# Fitting a minibinder to an SbtR-like domain

How can a small helical protein cover greasy side chains while also satisfying the charges and backbone groups around them? That is the problem posed by this site on an Actinomycetes protein containing a transcriptional regulator SbtR-like C-terminal domain, where leucines and aromatic rings lie near acidic and basic residues.

Target sequence: MVESGIDAVAEAGPALGGSLPPGEALDRWIQRFAELLGTKRGLASALHSGDPAFAGLPDYFTSRLGPALEALLDAARADGAVRGDVDAEEVLHAITVLCRPVPGRGPEYNRRVVGVFVDGLRTRR

Starting binder, 65 residues: SPPSDEEIDEIVAALIAKFGIPEDFRDLLKVLVVNAIKSAGKDPKKLRERAEKAARKFKKVLEDD

This is the structural model for those sequences.
């Protein structure tokens, strides 16, 4: 039925890229990734915990989500919608850091900060 | 000798059932289990203990939403 995990985010990449202008597709995809981490706050914390039990988690995110992000970012750069000096690894890392739960703040705080970051990716005029 | 990929899949399926881990996290649980059993060396009892510990920790992480 509804795919609400990491696989759903990965599979959304081609769907968004095929149906939206590249800059918008990238923005929508990043928001879905942030929504996943905002919903699964324990998972978001585990990415940065240093606990050996989760040592494979960052590489899994990179291997599963990296290709979708890279394709969307490449298309947005080729379209001139986003800056050319940031790569997929840097964007993915930044999103996971910005989605780390902050004491006293809900997931809406993290989505707002991610939104500011995405605005920063856009080519200025 | 180390477990085959099929034996690992069986372990993961059993852990999903035991701890109620959502199916859309099966592949991630498998990564965590593979990492956990690497640290256990060749002792079958430690392999089972490490795999269960990883799944229990993962379930707790998923409940923290």

All structures and binding outcomes here are computer predictions, not measurements. Each mutant is made from, and compared with, the baseline, meaning the best design so far. Its changes carry forward only if it improves on that baseline.

## Asp24His + Leu32Val + Asp65Asn

Q: I'm tempted to drop Asp24His + Leu32Val + Asp65Asn. Would that mean missing a better predicted binder?

A: Yes, keep it; it is predicted to bind better and becomes the baseline. In a binder loop, Asp24 only grazes target Ser4 and Asp7, whereas His24 rests against target Glu3 and hydrogen-bonds to its backbone. On helix 2, Val32 keeps leucine's contact with target Phe54 and adds Ala53. Terminal Asn65 gives up a salt bridge to target Lys40. Removing a negative charge near the target's acidic residues may help, but the three changes share the credit.

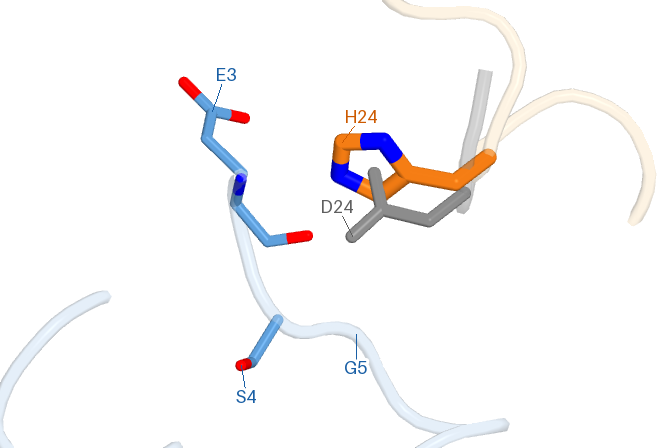
Asp24His beside target Glu3, Ser4 and Gly5, with the old side chain gray, the new one orange and target residues blue. Throughout, dashed lines are the polar contacts of just the one model drawn; the description keeps to bonds found in a majority of the models.

## Asp27Asn + Val61Ile + Leu62Gln

Q: Is predicted binding improved by Asp27Asn + Val61Ile + Leu62Gln?

A: It appears not; it worsens sharply. On helix 3, Val61 nestles among target Gly42, Leu43, Ala46 and Phe54, while Ile61 keeps only Gly42 and Phe54, suggesting a recess with little spare room. On helix 2, Asn27 largely loses aspartate's contact with target Tyr60. Position 62 merely brushes target Lys40 either way.

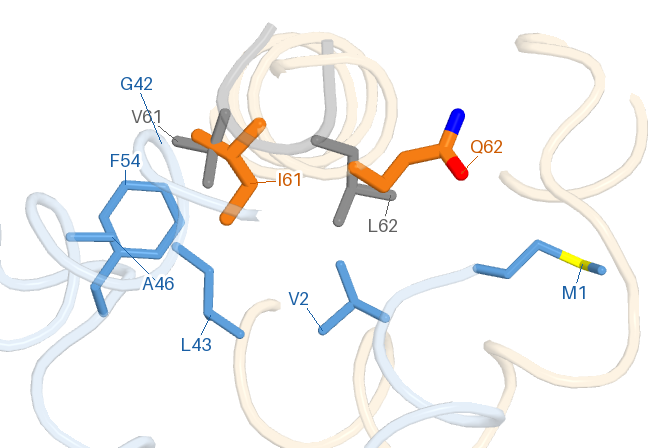
Val61Ile and Leu62Gln with target Gly42, Leu43, Ala46 and Phe54.

## Ser4Thr + Ala17Lys

Q: Is Ser4Thr + Ala17Lys predicted to bind less or more avidly than the baseline?

A: About equally avidly, so the baseline stays. Binder positions 4, in a loop, and 17, on helix 1, make no lasting contact before or after. Binder His24 loses its hydrogen bond to target Glu3, which suggests that this bond contributes little.

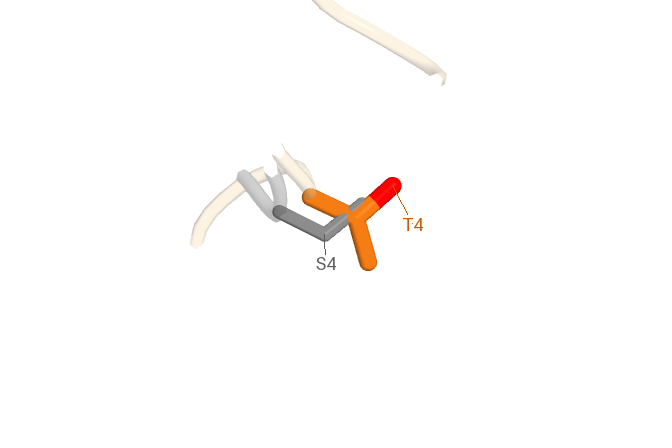
Binder Ser4Thr, with no target residue close enough to draw.

## Pro22Tyr + Lys57Phe + Asn65Gln

Q: Is Pro22Tyr + Lys57Phe + Asn65Gln predicted to be affinity-enhancing, affinity-reducing or neutral?

A: Strongly affinity-reducing, and the model cannot place the binder reliably. In the baseline, Lys57 on helix 3 forms a salt bridge with target Asp51, which phenylalanine cannot do. Loop residue Pro22 has no stable contact and Asn65 only faint ones, although losing a rigid proline could disturb the binder's shape.

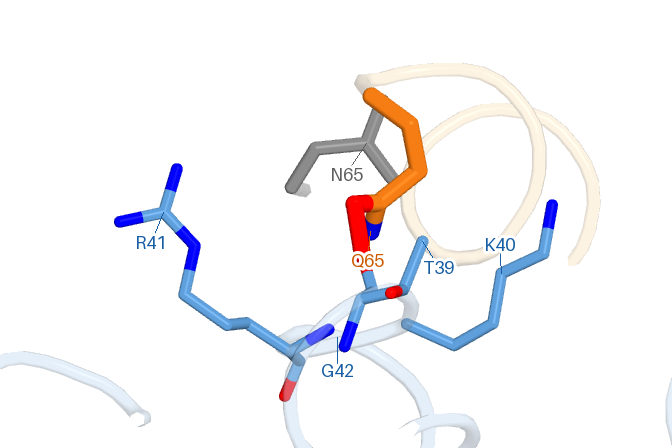
Asn65Gln near target Thr39, Lys40, Arg41 and Gly42.

## Val31Tyr + Val61Tyr + Asp64Glu

Q: Does Val31Tyr + Val61Tyr + Asp64Glu retain less predicted affinity than the baseline?

A: Yes, far less, with no trustworthy bound arrangement. The baseline's Val31, on helix 2, lies against target Gly56 and Tyr60, and Val61 fills its recess. Tyrosines may simply be too large for these places. Glutamate also lengthens tail residue Asp64, whose backbone hydrogen-bonds to that of target Arg41 and Gly42.

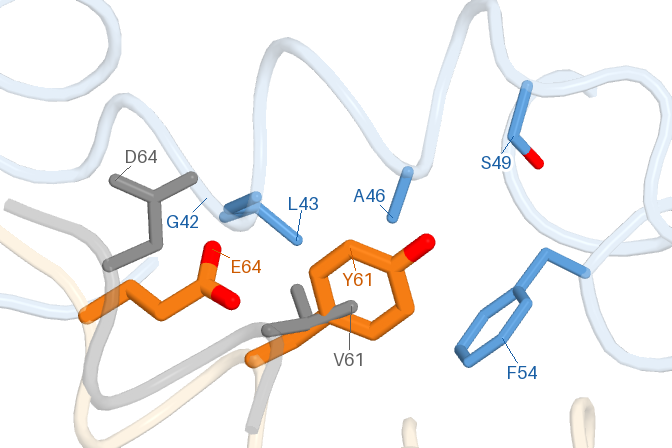
Val61Tyr and Asp64Glu with target Gly42, Leu43, Ala46, Ser49 and Phe54.

## Val32Tyr + Lys57Asn + Asp64Gln

Q: Is Val32Tyr + Lys57Asn + Asp64Gln expected to hold the target more firmly than the baseline does?

A: No, much less firmly, and its position on the target is uncertain. A bulky ring replaces the valine beside target Ala53 and Phe54, asparagine removes the charge facing target Asp51, and the hydrogen-bonded tail is altered. Crowding and lost charge pairing are both plausible causes.

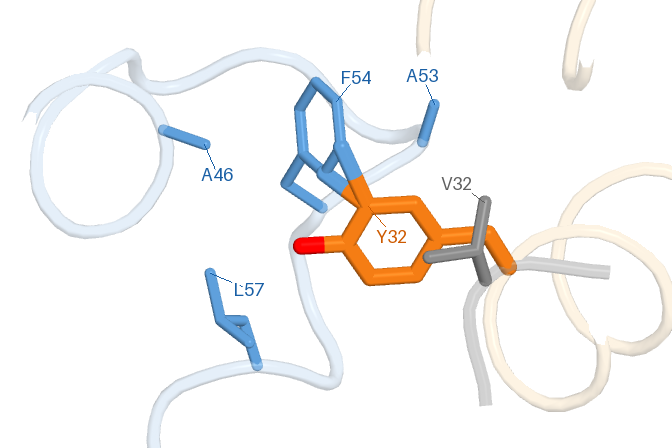
Val32Tyr with target Ala46, Ala53, Phe54 and Leu57.

## Val31Ala + Ser39Gln

Q: Would dropping Val31Ala + Ser39Gln mean missing a better predicted binder?

A: No, drop it; predicted binding declines. Ala31 still touches target Tyr60 but no longer Gly56, and binder Val32 and Asn35 both lose target Ala53. Gln39, replacing an unengaged loop serine, hydrogen-bonds to the backbone of target Pro52, as does Asn35. These new bonds apparently cannot repay the looser packing.

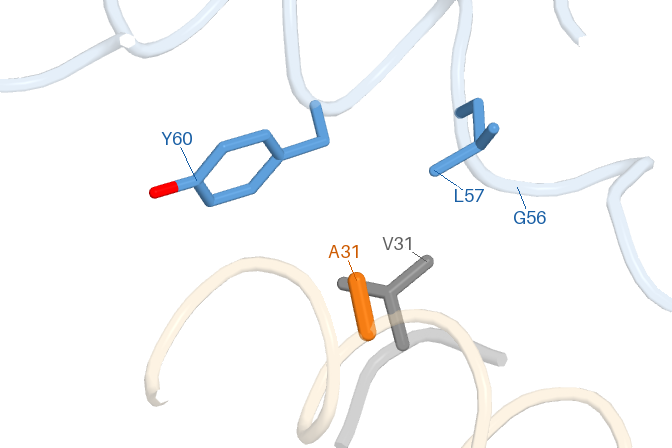
Val31Ala opposite target Gly56, Leu57 and Tyr60.

## Val31Asn + Lys57Gln

Q: Does Val31Asn + Lys57Gln improve this binder in the model?

A: It appears not; predicted binding is far worse. Asn31 loses target Gly56 and sets a polar amide against target Tyr60, where burial may be costly. Gln57 hydrogen-bonds to target Asp51 but lacks lysine's charge attraction. Binder Asp64 also loses its backbone bond to target Arg41.

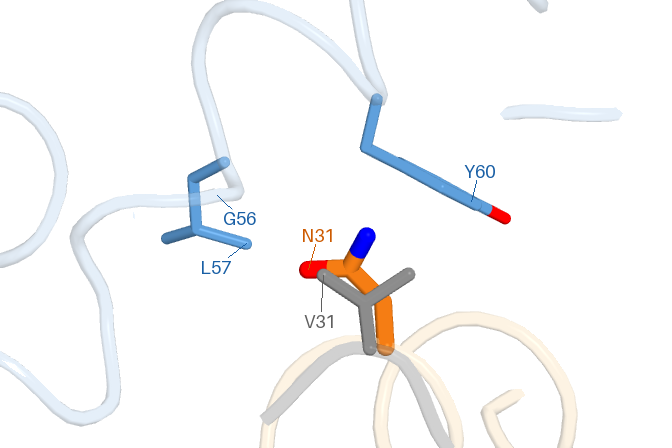
Val31Asn beside target Gly56, Leu57 and Tyr60.

## Val32Leu + Val61Ala + Asn65Asp

Q: Should we expect Val32Leu + Val61Ala + Asn65Asp to bind less or more avidly than the baseline?

A: Less avidly, by prediction. Restored Leu32 keeps target Phe54 and trades Ala53 for Gly56 and Leu57. Ala61 holds only Phe54, probably leaving its recess underfilled. Asp65 skims target Thr39 and Arg41 without recovering the starting design's salt bridge.

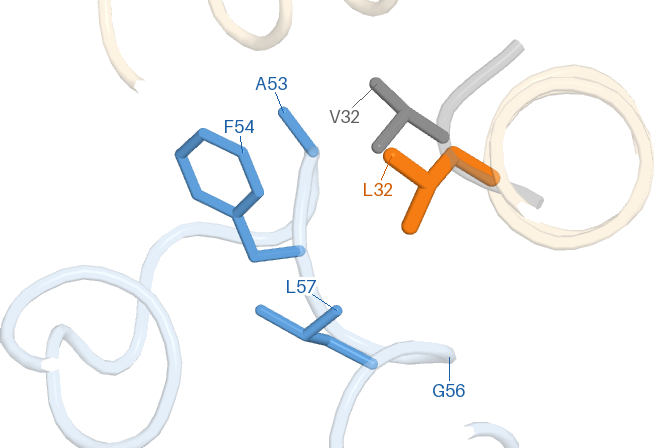
Val32Leu among target Ala53, Phe54, Gly56 and Leu57.

## Val31Ile + Lys57Gln

Q: How would you classify the predicted effect of Val31Ile + Lys57Gln on affinity?

A: Affinity-reducing. Ile31 preserves valine's contacts with target Gly56 and Tyr60, but Gln57 only grazes target Asp51, so the missing salt bridge is the likelier cause. The decline is milder than with Val31Asn + Lys57Gln. Since those two mutants differ only at position 31, the predictions favor isoleucine over asparagine there.

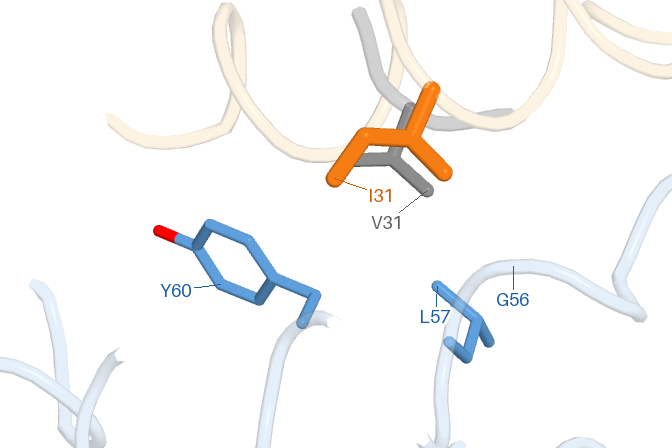
Val31Ile against target Gly56, Leu57 and Tyr60.

## Asn35Ser + Val61Leu + Asn65Asp

Q: Does Asn35Ser + Val61Leu + Asn65Asp keep less predicted affinity than the baseline?

A: Yes, it keeps less. On helix 2, Ser35 touches target Ala53 just as asparagine does, and Asp65 remains peripheral. Leu61 loses target Leu43, while binder Phe58 loses target Phe54 and Asp64 loses its bond to target Arg41. The longer leucine may unseat the end of helix 3.

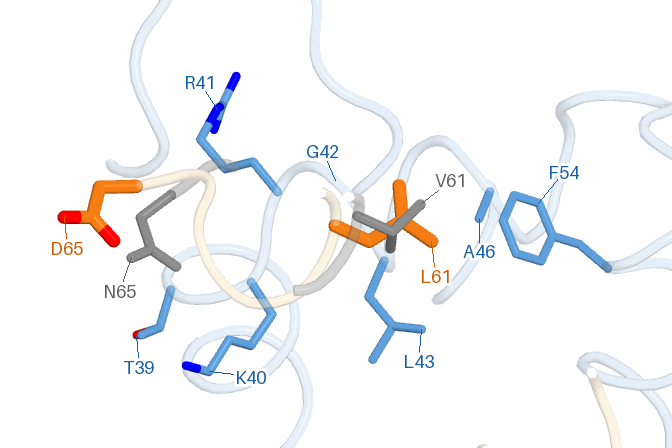
Val61Leu and Asn65Asp with target Lys40, Arg41, Gly42, Leu43, Ala46 and Phe54.

## Leu28Phe + Val32Phe + Phe58Glu

Q: I'm curious: does the model have Leu28Phe + Val32Phe + Phe58Glu binding more firmly than the baseline?

A: No, far less firmly, and no dependable binding mode emerges. The baseline's Leu28, on helix 2, sits among target Ile6, Leu43, Leu57 and Tyr60, while Val32 and helix 3's Phe58 both meet target Phe54. Two added rings could crowd this hydrophobic center, and a carboxylate is poorly suited to it.

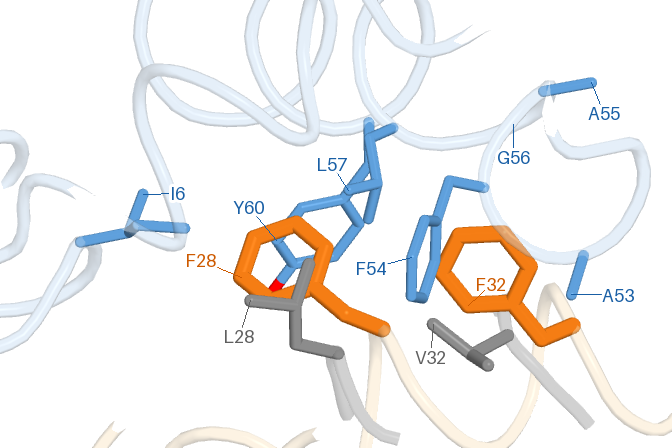
Leu28Phe and Val32Phe, laid onto the baseline's pose, with target Ile6, Ala53, Phe54, Leu57 and Tyr60.

## His24Arg + Val32Ile + Lys57Leu

Q: If I discard His24Arg + Val32Ile + Lys57Leu, do I miss a better predicted binder?

A: No, discard it; predicted binding falls steeply. Arg24 loses histidine's hold on target Glu3 and forms no salt bridge, despite nearby acids. Ile32 retains target Ala53 and Phe54. Leu57 of the binder leans on target Phe54 instead of pairing with Asp51, an exchange that probably contributes to the loss.

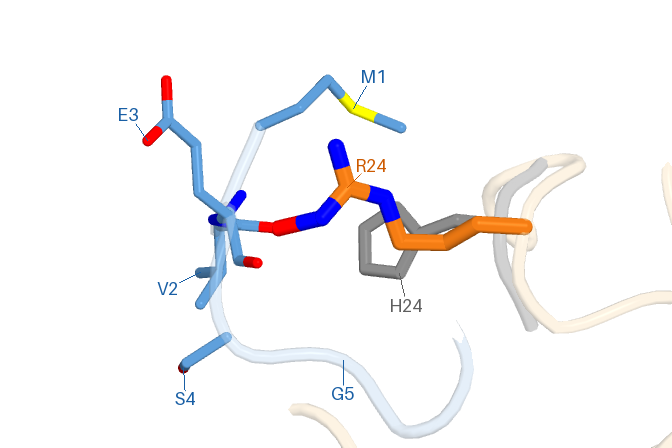
His24Arg near target Met1, Val2, Glu3, Ser4 and Gly5.

## Phe25Glu + Asn35Ser

Q: Is the binder predicted to be improved by Phe25Glu + Asn35Ser?

A: It appears so, greatly, and this mutant becomes the baseline. Loop residue Phe25 has no lasting contact, whereas Glu25 forms a salt bridge with target Lys40. Ser35 keeps target Ala53 and adds a hydrogen bond to the backbone of target Gly56. Both polar pairings plausibly help, though neither is isolated, and Ser35 lacks that bond in its earlier combination. The gain comes despite losing the His24 hydrogen bond and Phe58's packing against target Phe54.

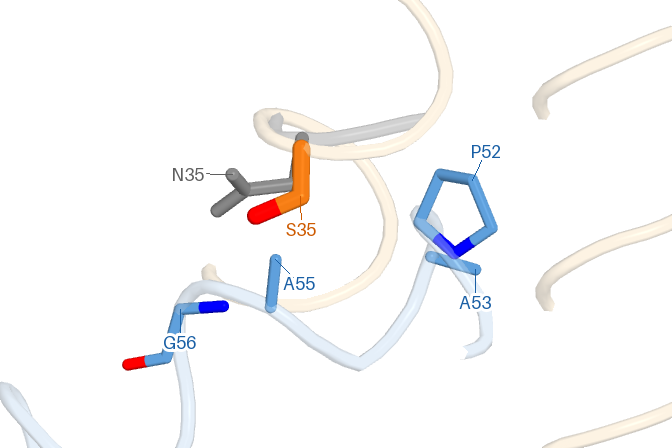
Asn35Ser beside target Pro52, Ala53, Ala55 and Gly56.

## Glu25Ser + Phe58Leu + Asp64Ser

Q: Compared with the baseline, is Glu25Ser + Phe58Leu + Asp64Ser predicted to bind less or more avidly?

A: Much less avidly. Position 25 trades its salt bridge with target Lys40 for a backbone hydrogen bond involving target Glu3. Ser64 loses the backbone bonds to target Arg41 and Gly42, and binder Leu28 parts from target Ile6 and Leu43. Position 58 hardly reaches target Phe54 either way, so the other two changes look more responsible.

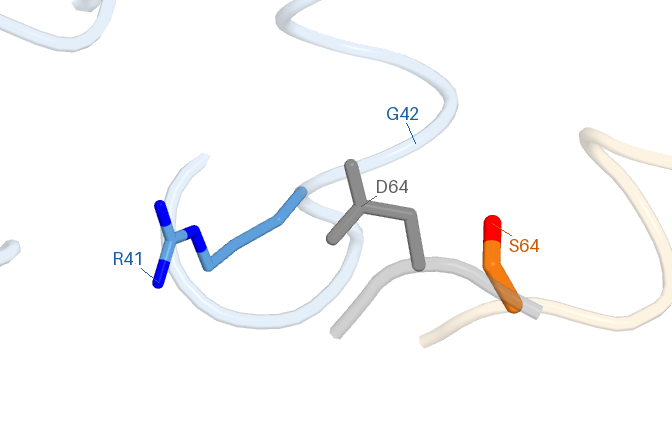
Asp64Ser near target Arg41 and Gly42.

## Val31Ala + Val61Ala + Glu63Asp

Q: Does the model class Val31Ala + Val61Ala + Glu63Asp as affinity-enhancing, affinity-reducing or neutral?

A: Strongly affinity-reducing. Ala31 loses target Gly56 and Leu57, Ala61 loses target Gly42 and Ala46, and binder Leu28 again loses target Ile6 and Leu43. Position 63, on helix 3, stays out of contact. Trimming both valines probably leaves too little hydrophobic bulk.

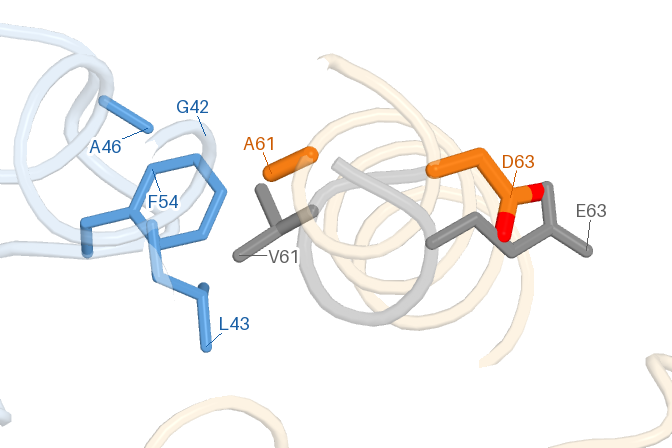
Val61Ala and Glu63Asp with target Gly42, Leu43, Ala46 and Phe54.

## Asp27Tyr + Val31Thr + Ser35Phe

Q: Is Asp27Tyr + Val31Thr + Ser35Phe expected to retain less affinity than the baseline?

A: Yes, far less. Tyr27 keeps target Tyr60 and removes a like-charge approach to target Asp7, which looks helpful. However, Thr31, valine-shaped but polar, loses target Leu57 and Tyr60. Phe35 rests on target Ala55 and Gly56, giving up Ala53 and serine's hydrogen bond. These losses seem to outweigh any electrostatic relief.

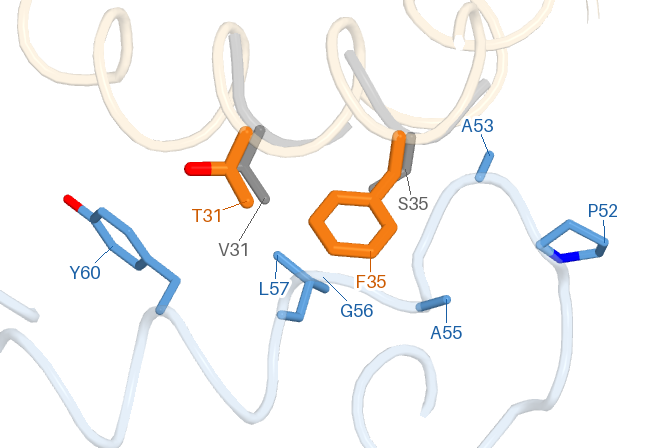
Ser35Phe and Val31Thr with target Ala53, Ala55, Gly56, Leu57 and Tyr60.

## Ser4Thr + Ser35Asp + Val61Ala

Q: Does Ser4Thr + Ser35Asp + Val61Ala leave the target more firmly bound in the prediction?

A: No, much less firmly. Binder Thr4 remains away from the interface. Asp35 loses the bond to target Gly56 and the contact with Ala53, perhaps because a carboxylate cannot donate a hydrogen bond as serine can. Ala61 gains a backbone bond with target Leu43 but loses Gly42, Ala46 and Phe54.

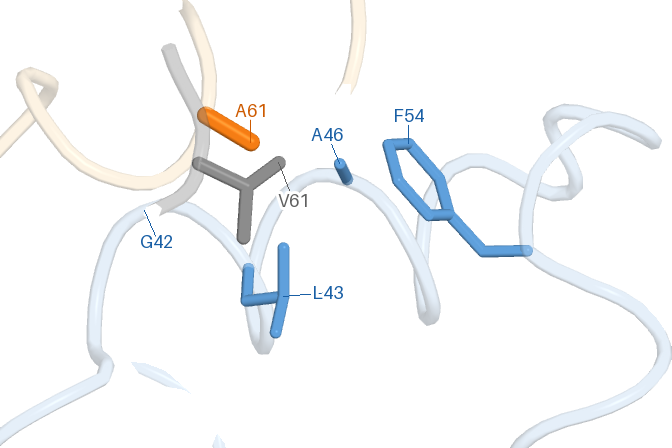
Val61Ala opposite target Gly42, Leu43, Ala46 and Phe54.

## The resulting design

The best design carries Asp24His + Phe25Glu + Leu32Val + Asn35Ser + Asp65Asn. It is predicted to bind far better than the starting binder, with a confidently modelled interface.

Final sequence: SPPSDEEIDEIVAALIAKFGIPEHERDLLKVVVVSAIKSAGKDPKKLRERAEKAARKFKKVLEDN

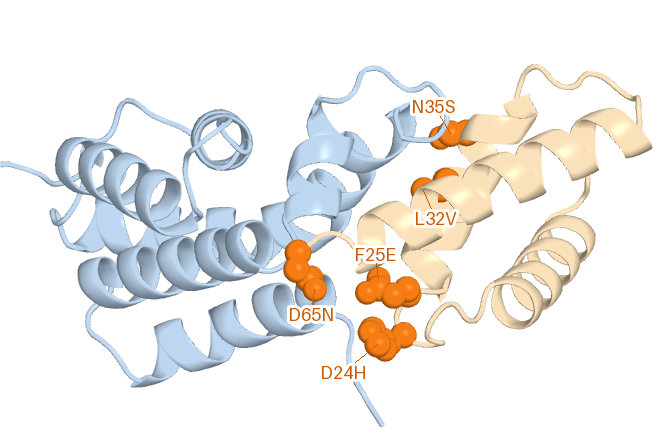
The whole final complex, with the target pale blue, the binder pale orange and side chains that differ from the start as orange spheres.

## What this target wants

The predictions favor a center of modest aliphatic side chains. Binder Leu28 meets target Ile6, Leu43, Leu57 and Tyr60; Val31 covers target Gly56, Leu57 and Tyr60; Val32 meets target Ala53 and Phe54; and Val61 fits among target Gly42, Leu43, Ala46 and Phe54.

Around that center, they favor an acid at position 25 for target Lys40, a lysine at 57 for target Asp51, and a small hydrogen-bond donor at 35 for the backbone of target Gly56. Asp64 lays the tail's backbone along target Arg41 and Gly42, while His24 rests on the target's N-terminal loop.

They disfavor aromatic rings at 28, 31, 32 or 61, alanine or polar residues at 31, resizing Val61, and removing the charge at 57. Because every mutant combines changes, these preferences are inferred from patterns rather than established for single residues.